The target was a cyclase/dehydrase from Herpetosiphon, with the sequence: MITVTRERQLRRPISELWQLLANPHNLPRILPRIARVEVSELANDRQPVTAYFDFGIPLGTQAAQGTFSLIEQQSIRFDAEQPLPIMAHWQLQPHANNTKVHASLSFDLKPILGPVAKVVPMSIVKSEVSRELEQALARIERLRLS

The starting antibody Fv, numbered sequentially along each chain, was: VH: QVQLVQSGAEVKKPGASVKVSCKASGYTSIFDFISWVRQAPGQGLEWMGVINNEGETRYAQKLQGRVTMTTDTSTSTAYMELRSLRSDDTAVYYCARIFITILYVWGQGTTVTVSS VL: DIQMTQSPSSLSASVGDRVTITCRASEDVSNKLSWYQQKPGKAPKLLIYAASNLHTGVPSRFSGSGSGTDFTLTISSLQPEDFATYYCQQAKDTITFGQGTKLEIK

In silico complex, binder last:
């Protein structure tokens, strides 16, 4: 299990960040590896979301089927089990006129790595994921609401 | 375009060693490595192992101790050396691009013949 | 060590036929199963990965199905260029291949 966490004070009101992050259709604007999403109708407190990732050659576009869970203006959480266990979590706290954002991404690569599991440099994987998460935090500070 | 070009055919005597090269172009990912697979005449495919971009390796258990895989990043070339050759090592040796579990691009193959 | 057993070992079929090749793993490999085509004197070519995903550039007449231990490669309408040997490959931990299925065109 790999967990990458980043925390940042963003110069943006919590209501605007919530509007961006709580709408799964904004995922491609925040995380460019996500090409598109399909959103199913809400059942109970959970919203099924399929996110389509562009991995290039050899895999092309791959789908992650998961669920958005929301706590208004506090938390946005995405959980998926296929093709691998993923949990992504945005936590928002107002801080003066700004917002403290705690972003975390957890995933388990070991079940899917197979023959290459012993030769994957996990420190490099964490470094790449950390860079992408920092870029996402920078984007949500500046993205237009629509 | 991803391509793998291998060195030419080799004829060896039992007890010798062989080293096959595989020049790679179009490398793309941190999970995208070089694997080696061999095929004896009229037989199926046998996985030999994998090497990452940093030179870390995993070998098939049957070949552990006889095989060494290396890489030269300055020339984008991977190497497979098989030592203490026997006649049943006669095969076509392939390098392949492996993405996680998938051997998605293969070299043209290198015929190695081990005979007295 | 996971053994992969293909059936049949060989078959003959006519152009236009539907052809089915099966692959059985000695233990659960989830969906970590790929199919390859090899023509005489050529390197193998990836057809299907993750049991059912068609690799880019592979004709849509090829399809794969199954999970766990039992897998199937189907060619819906056989073409003359499909004469080849077909291999399944598991990648749960190590890589092992099936023994191959030689497809001959009548």
């Amino acid at each position: 299990m790999i967990t990458v966490t980043r925390e940042r004070q963003l110069r943006r009101p919590i209501s605007e960040l919530w509007q961006l992050l709580a709408n799964p259709h904004n995922l491609p604007r925040i995380l460019p590896r996500i090409a598109r999403v399909e959103v199913s109708e809400l059942a109970n407190d959970r919203q099924p979301v399929t996110a389509y990732f562009d991995f290039g050659i050899p895999l092309g576009t791959q789908a992650a089927q998961g669920t958005f869970s929301l706590i208004e203006q506090q938390s946005i959480r995405f959980d998926a089990e296929q093709p691998l266990p993923i949990m992504a979590h945005w936590q928002l706290q107002p801080h003066a006129n700004n917002t403290k954002v705690h972003a975390s991404l957890s995933f388990d690569l070991k079940p899917i790595l197979g023959p290459v599991a012993k030769v994957v440099p996990m420190s490099i994987v964490k470094s790449e994921v950390s860079r992408e998460l920092e870029q996402a935090l920078a984007r949500i500070e500046r993205l237009r609401l629509s | 375009q991803v391509q793998l070009v291998q060195s030419g055919a080799e004829v060896k005597k039992p007890g010798a060693s062989v080293k096959v090269s595989c020049k790679a172009s179009g490398y793309t990912s941190i999970f995208d490595f070089i694997s080696w697979v061999r095929q004896a005449p009229g037989q199926g495919l046998e996985w030999m192992g994998v090497i990452n971009n940093e030179g870390e390796t995993r070998y098939a258990q049957k070949l552990q101790g006889r095989v060494t895989m290396t890489t030269d990043t300055s020339t984008s070339t991977a190497y497979m050396e098989l030592r203490s050759l026997r006649s049943d090592d006669t095969a076509v040796y392939y390098c392949a691009r492996i993405f996680i579990t998938i051997l998605y691009v293969w070299g043209q193959g290198t015929t190695v013949t081990v005979s007295s | 060590d996971i053994q992969m057993t293909q059936s049949p070992s060989s078959l003959s079929a006519s152009v236009g036929d539907r052809v089915t090749i099966t692959c059985r793993a000695s233990e659960d490999v989830s969906n970590k199963l790929s199919w390859y085509q090899q023509k005489p004197g050529k390197a193998p070519k990836l057809l299907i990965y993750a049991a059912s995903n068609l690799h880019t550039g592979v004709p849509s007449r090829f399809s794969g199905s199954g999970s766990g231990t039992d897998f199937t490669l189907t060619i819906s309408s056989l073409q003359p260029e499909d004469f080849a040997t077909y291999y399944c490959q598991q990648a749960k931990d190590t890589i092992t291949f099936g023994q191959g299925t030689k497809l001959e065109i009548k």

Every structure and binding outcome described here was predicted computationally, and none was measured.

The first trial made the changes VH E56R + R58N + I100G. VH E56 had rested on target V119, and VH I100 on target L113. VH R58 had hydrogen-bonded to the backbone of target P115 and lain against target K118, another positive residue. Swapping in these changes was predicted to leave an about equally good binder, so the starting design remained the parent, the best design so far. VH N58 kept the hydrogen bond without the charge repulsion and VH R56 still met target V119, but VH G100 only grazed the target. Electrostatic relief may have offset lost packing.

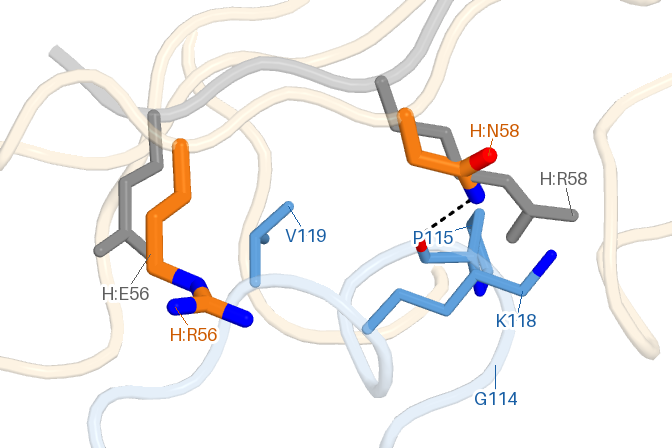
VH R58N + E56R beside target P115, K118 and V119, with old side chains in gray, new ones in orange and target residues in blue. Each close-up shows one of several predicted models, with close polar atoms joined by dashes; a bond that most other predictions lack is treated as absent in the text.

The second trial combined VH F31T + VL A91W. VH F31 had sat among target L109, L113, V120 and V125, and VL A91 against target P115. In the prediction, this mutant looked like a large step backward. It could not be placed on the target with confidence, so its contacts were unknown. Threonine may have been too small and polar for the hydrophobic cluster, or tryptophan too bulky beside the proline.

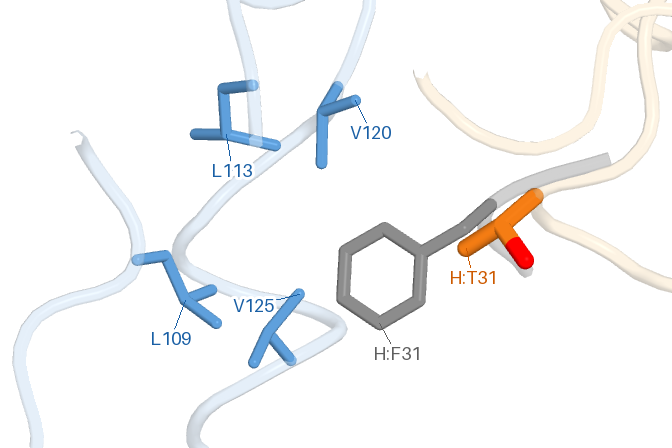
VH F31T with target L109, L113, V120 and V125.

The third trial introduced VL Y49F + D93S. The framework residue VL Y49 had leaned on target L59, while VL D93 had only brushed target G114 and P115. The model estimated that the pair boosted binding, and this design became the parent. Both new residues kept the old contacts, and VH I100 additionally reached target I112. Removing a hydroxyl beside a leucine plausibly improved the nonpolar match, although the trial did not separate the changes.

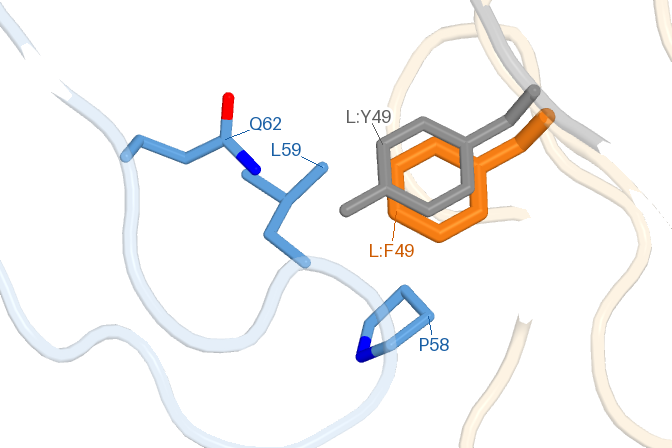
VL Y49F beside target P58, L59 and Q62.

The fourth trial tested VH F33Y + VH I100L + VL K92G. VH F33 had covered target V116, V119 and V120, VH I100 had met target I112 and L113, and VL K92 had skimmed target G114. Relative to the parent, predicted affinity was sharply lowered. No reliable binding geometry emerged, so contacts could not show which change, or which combination, was responsible.

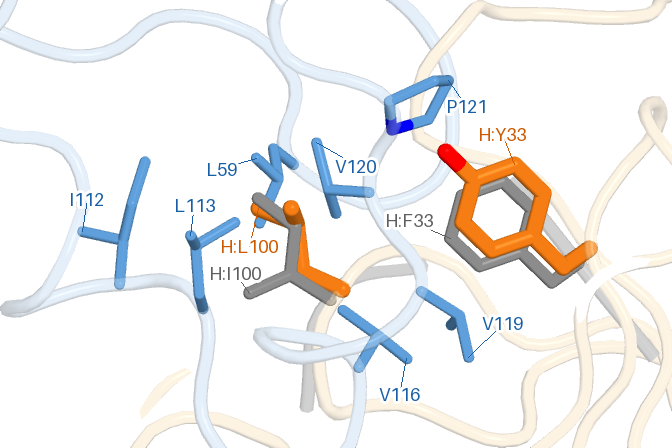
VH F33Y + I100L with target I112, L113, V116, V119 and V120.

The fifth trial evaluated VH F99Y + VL T94P. VH F99 had lain on target P58 and L59, and VL T94 had been in marginal contact with target P115. The result was modelled as a looser binder than the parent. VH Y99 retained its partners, whereas VL P94 made no consistent contact. A hydroxyl may have been costly on this nonpolar patch, or proline may have strained CDR-L3.

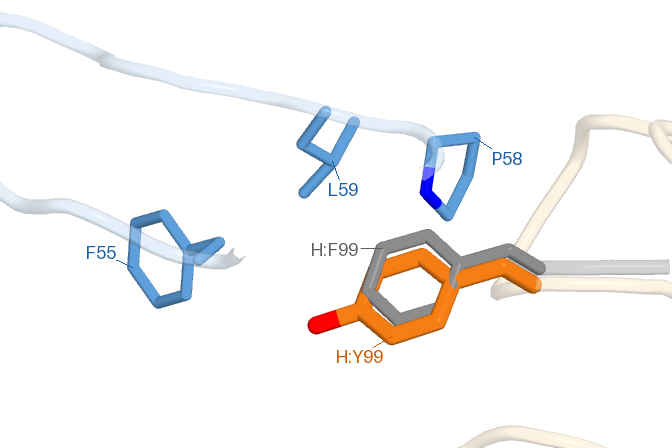
VH F99Y beside target F55, P58 and L59.

The sixth trial comprised VH F33L + I100F + Y104H. In the parent, VH F33 touched target V116, V119 and V120, VH I100 touched target I112 and L113, and VH Y104 touched target I57 and P58. With these changes, the computed hold on the target loosened. VH F100 preserved its contacts, but VH L33 reached only target V116, and VH H104 only target P58. The smaller side chains probably covered too little hydrophobic surface.

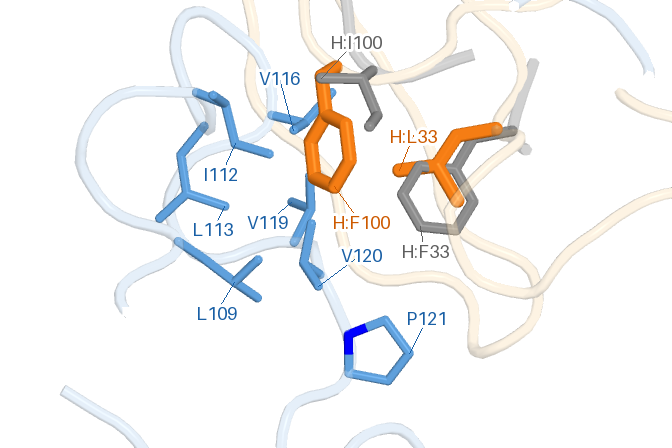
VH I100F + F33L with target I112, L113, V116, V119 and V120.

The seventh trial made the changes VH I30M + Y104I. VH I30 had fitted against I124, V125 and E128 of a target helix, and VH Y104 against target I57 and P58. The swap was predicted to leave a weaker binder. VH M30 held only target I124, and VH I104 had no stable partner. Other contacts shifted too: VH F31 lost target L109 and V125, and VH F99 traded target L59 for I57. The original residues may have helped seat their aromatic neighbours.

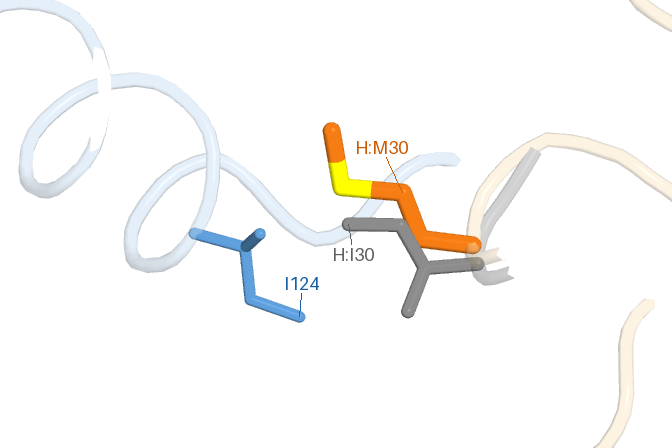
VH I30M near target I124, with the old binder laid onto the new pose.

The eighth trial paired VH I30V + I100L. VH I30 had contacted target I124, V125 and E128, and VH I100 target I112 and L113. In the prediction, this mutant looked like a wash, and the parent was kept. VH V30 retained only target I124, and VH L100 made just glancing contacts. Neither isoleucine's full set of contacts therefore seemed essential when a similar aliphatic residue took its place.

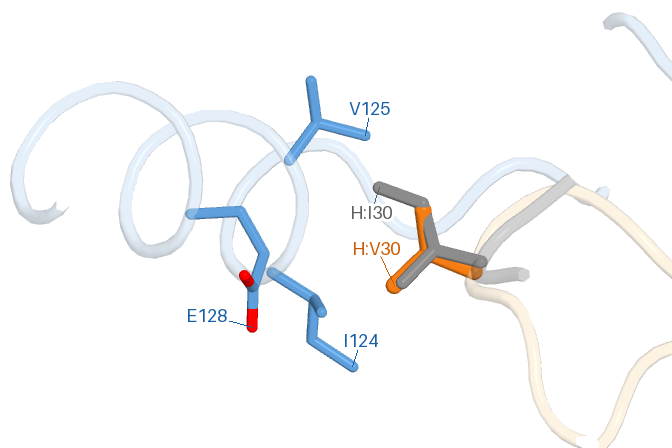
VH I30V beside target I124, V125 and E128.

The ninth trial introduced VH E56R + VH F99I + VL F49L. VH E56 had lightly touched target K118 and V119, VH F99 had covered target P58 and L59, and VL F49 had shared that leucine. The model estimated that these changes diminished binding. VH R56 settled on target V119 and both aliphatic replacements kept their partners, but VH I98 lost target V116 and VH Y104 lost target I57. A flat ring at one or both positions may have supported the surrounding packing better than a branched chain.

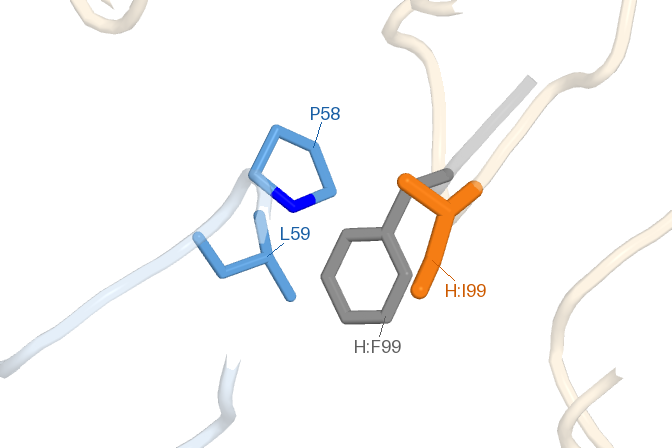
VH F99I with target P58 and L59.

The tenth trial tested VH I98G + VL K32H. VH I98 had abutted target V116, while VL K32 had hydrogen-bonded to the backbone of target P111 and lain along target I112. Predicted affinity fell far below that of the parent. The complex was too uncertain for its contacts to be read. Histidine may have lacked lysine's reach to the backbone, and glycine may have made CDR-H3 too flexible.

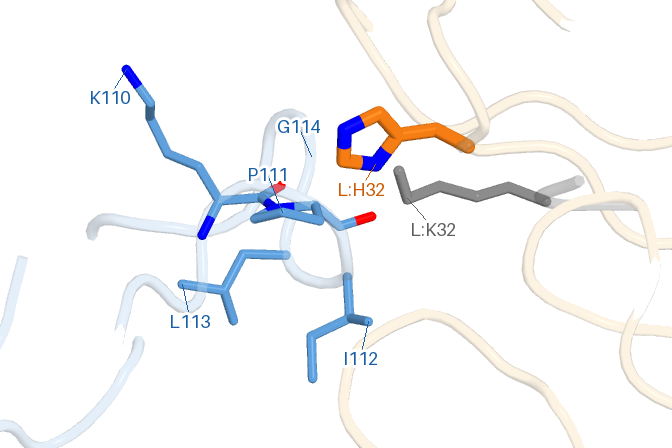
VL K32H beside target K110 through G114.

The eleventh trial evaluated VL F49M + S93D. VL F49 had rested on target L59, and VL S93 had brushed target G114 and P115. The resulting binder was modelled as about as tight as the parent, which was retained. VL M49 reached target P58 as well as L59, and VL D93 remained peripheral. This variant differed from the start only at VL position 49, suggesting that replacing that tyrosine, more than adding the serine, explained the third trial's gain.

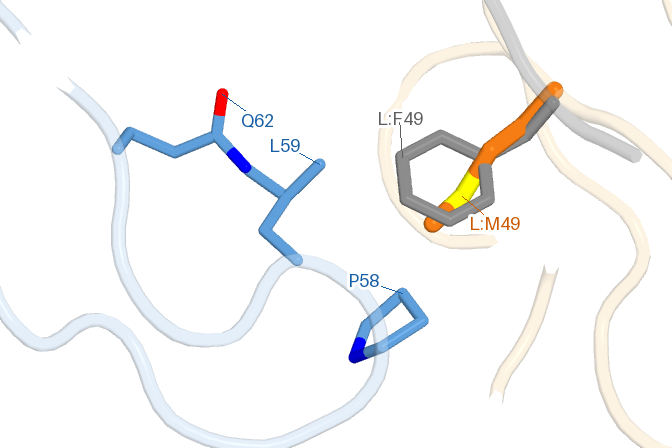
VL F49M with target P58, L59 and Q62.

The twelfth trial comprised VH N52S + R58H. VH N52 had touched target V119 and hydrogen-bonded to its backbone, and VH R58 had bonded to the backbone of target P115, near target K118. With these changes, the computed hold was essentially unchanged, and they were not carried forward. VH S52 kept the packing but lost the bond, while VH H58 kept its bond and met the lysine without repulsion. The effects may have cancelled, or each may have been small.

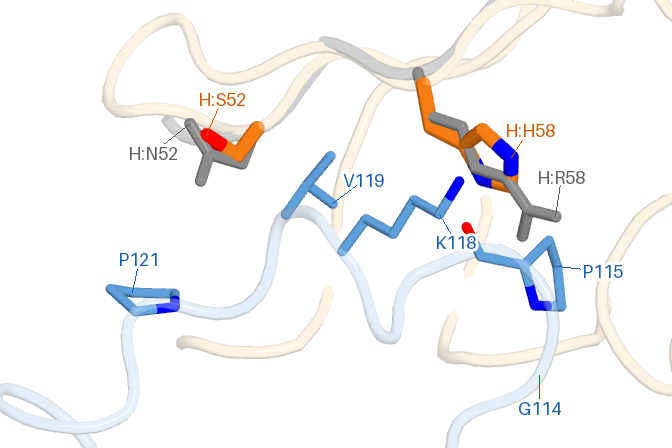
VH R58H + N52S beside target P115, K118 and V119.

The thirteenth trial made the changes VL N53D + A91N. VL N53 had scarcely reached target Q62, and VL A91 had sat against target P115. Swapping in this pair was predicted to leave a much weaker binder. Both contacts persisted, and VH R58 and VH T101 gained packing against target P115, so the contacts did not explain the loss. One possibility, consistent with the tryptophan in the second trial, was that VL position 91 poorly tolerated side chains larger than alanine.

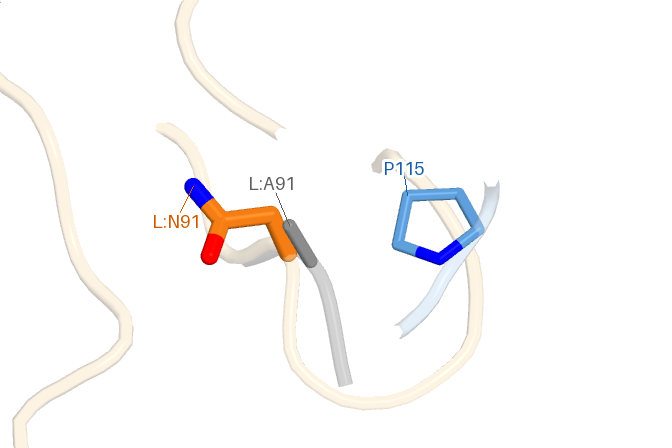
VL A91N with target P115.

The fourteenth trial paired VH E54P + F99Y. VH E54 had leaned on target I124, and VH F99 on target P58 and L59. As modelled, this mutant looked like a step backward. VH P54 no longer engaged the target, while VH Y99 again kept its partners. The same tyrosine had featured in the fifth trial, strengthening the suspicion against its hydroxyl, although a new proline confounded both comparisons.

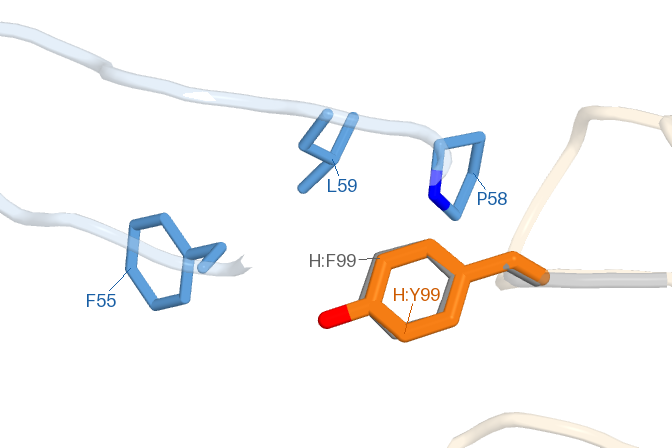
VH F99Y with target F55, P58 and L59.

The fifteenth trial introduced VH I30A + E54S + E56R. VH I30 had met target I124, V125 and E128, VH E54 had also met target I124, and VH E56 had grazed target K118 and V119. The model estimated that binding was greatly diminished. The binder adopted a different pose, in which none of the new residues made a lasting contact. Because VH E56R had appeared in a neutral trial, shortening both side chains facing the target helix was the likelier cause.

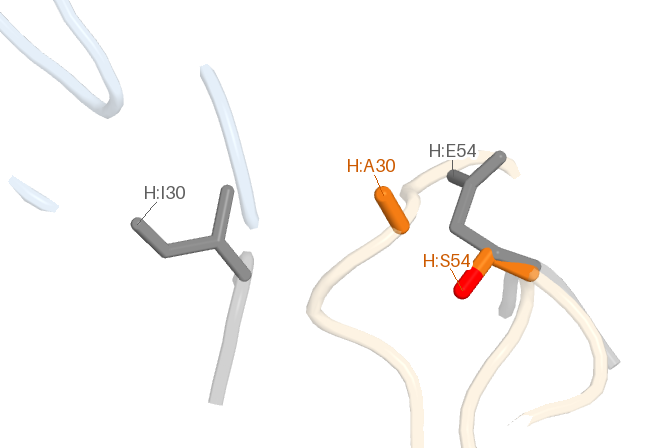
VH I30A + E54S, with the old binder laid onto the new pose and no target residue close enough to be drawn.

The sixteenth trial tested VH F33Y + VH L103I + VL S93D. VH F33 had spanned target V116, V119 and V120, VH L103 had lacked a regular partner, and VL S93 had skimmed target G114 and P115. Relative to the parent, predicted affinity was raised, and this design became the new parent. VH Y33 kept the valine contacts, VH I103 stayed off the target and VL D93 remained marginal. VH I102 gained target P58 and VH R58 packed against target K118, while VH I98 lost target V116. The tyrosine or a subtle reshaping of CDR-H3 could have been responsible. The result also suggested that the fourth trial's loss arose from VL K92G or from that particular combination, since its other changes had each been tolerated elsewhere.

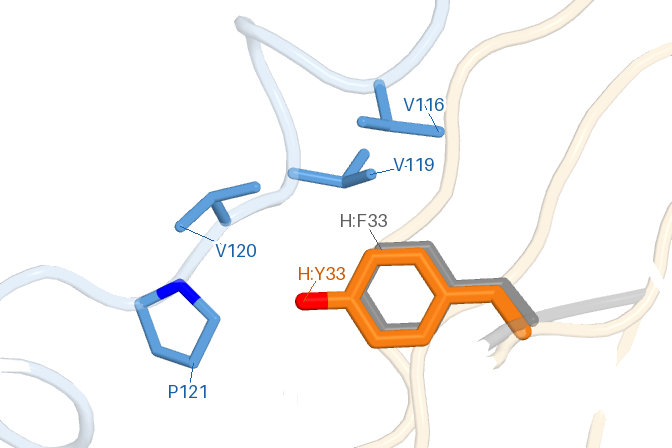
VH F33Y beside target V116, V119, V120 and P121.

The seventeenth trial evaluated VH E54R + VH I102V + VL T94S. VH E54 had contacted target I124, VH I102 had contacted target P58, and VL T94 had brushed target P115. The result was a predicted looser binder than the parent. The replacements kept those contacts and VH R54 added target P121, but packing was lost between VH R58 and target K118, VH I100 and target I112, and VL H55 and target P58. Small displacements across the interface may have outweighed the local gain.

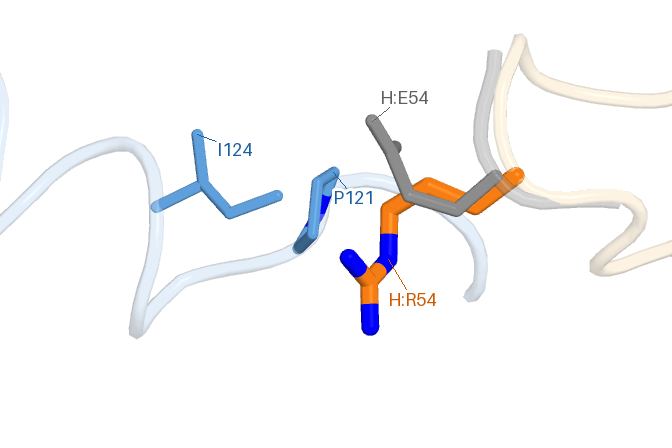
VH E54R with target P121 and I124.

The best design overall came from the sixteenth trial and carried VH F33Y + VH L103I + VL Y49F, with VL position 93 restored to aspartate. It was predicted to bind far better than the start, and its interface was modelled with moderate confidence. Its sequence was: VH: QVQLVQSGAEVKKPGASVKVSCKASGYTSIFDYISWVRQAPGQGLEWMGVINNEGETRYAQKLQGRVTMTTDTSTSTAYMELRSLRSDDTAVYYCARIFITIIYVWGQGTTVTVSS VL: DIQMTQSPSSLSASVGDRVTITCRASEDVSNKLSWYQQKPGKAPKLLIFAASNLHTGVPSRFSGSGSGTDFTLTISSLQPEDFATYYCQQAKDTITFGQGTKLEIK

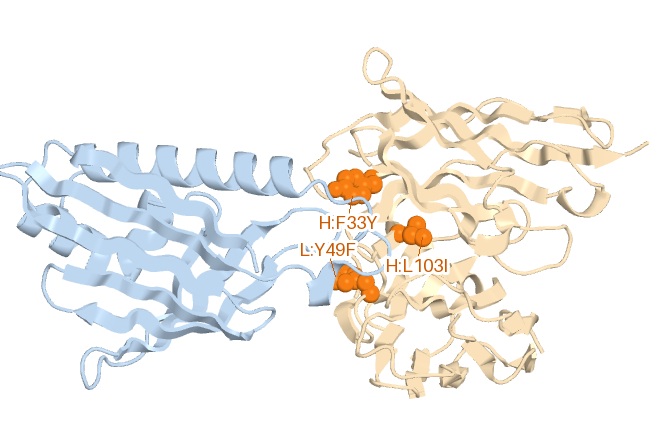
The final complex, with the target in pale blue, the binder in pale orange and side chains that differ from the start as orange spheres.

Taken together, the predictions favored broad hydrophobic coverage of two target regions, although the combined changes left most individual preferences as inferences. On target L109 through V125, they favored aromatic rings at VH positions 31 and 33, supported by isoleucine or valine at VH position 30 and a small alanine at VL position 91. VL K32, VH N52 and VH R58 supplied hydrogen bonds to the target backbone, and asparagine or histidine could stand in for that arginine. On target I57 through L59, they favored VH F99, VH I102 and VH Y104, with phenylalanine or methionine at VL position 49. VH positions 56 and 100 and VL position 93 appeared permissive. The predictions argued against shrinking the VH aromatics, truncating the residues facing target I124, enlarging VL A91, and placing proline or glycine in the binding loops, with glycine at VH position 100 the tolerated exception.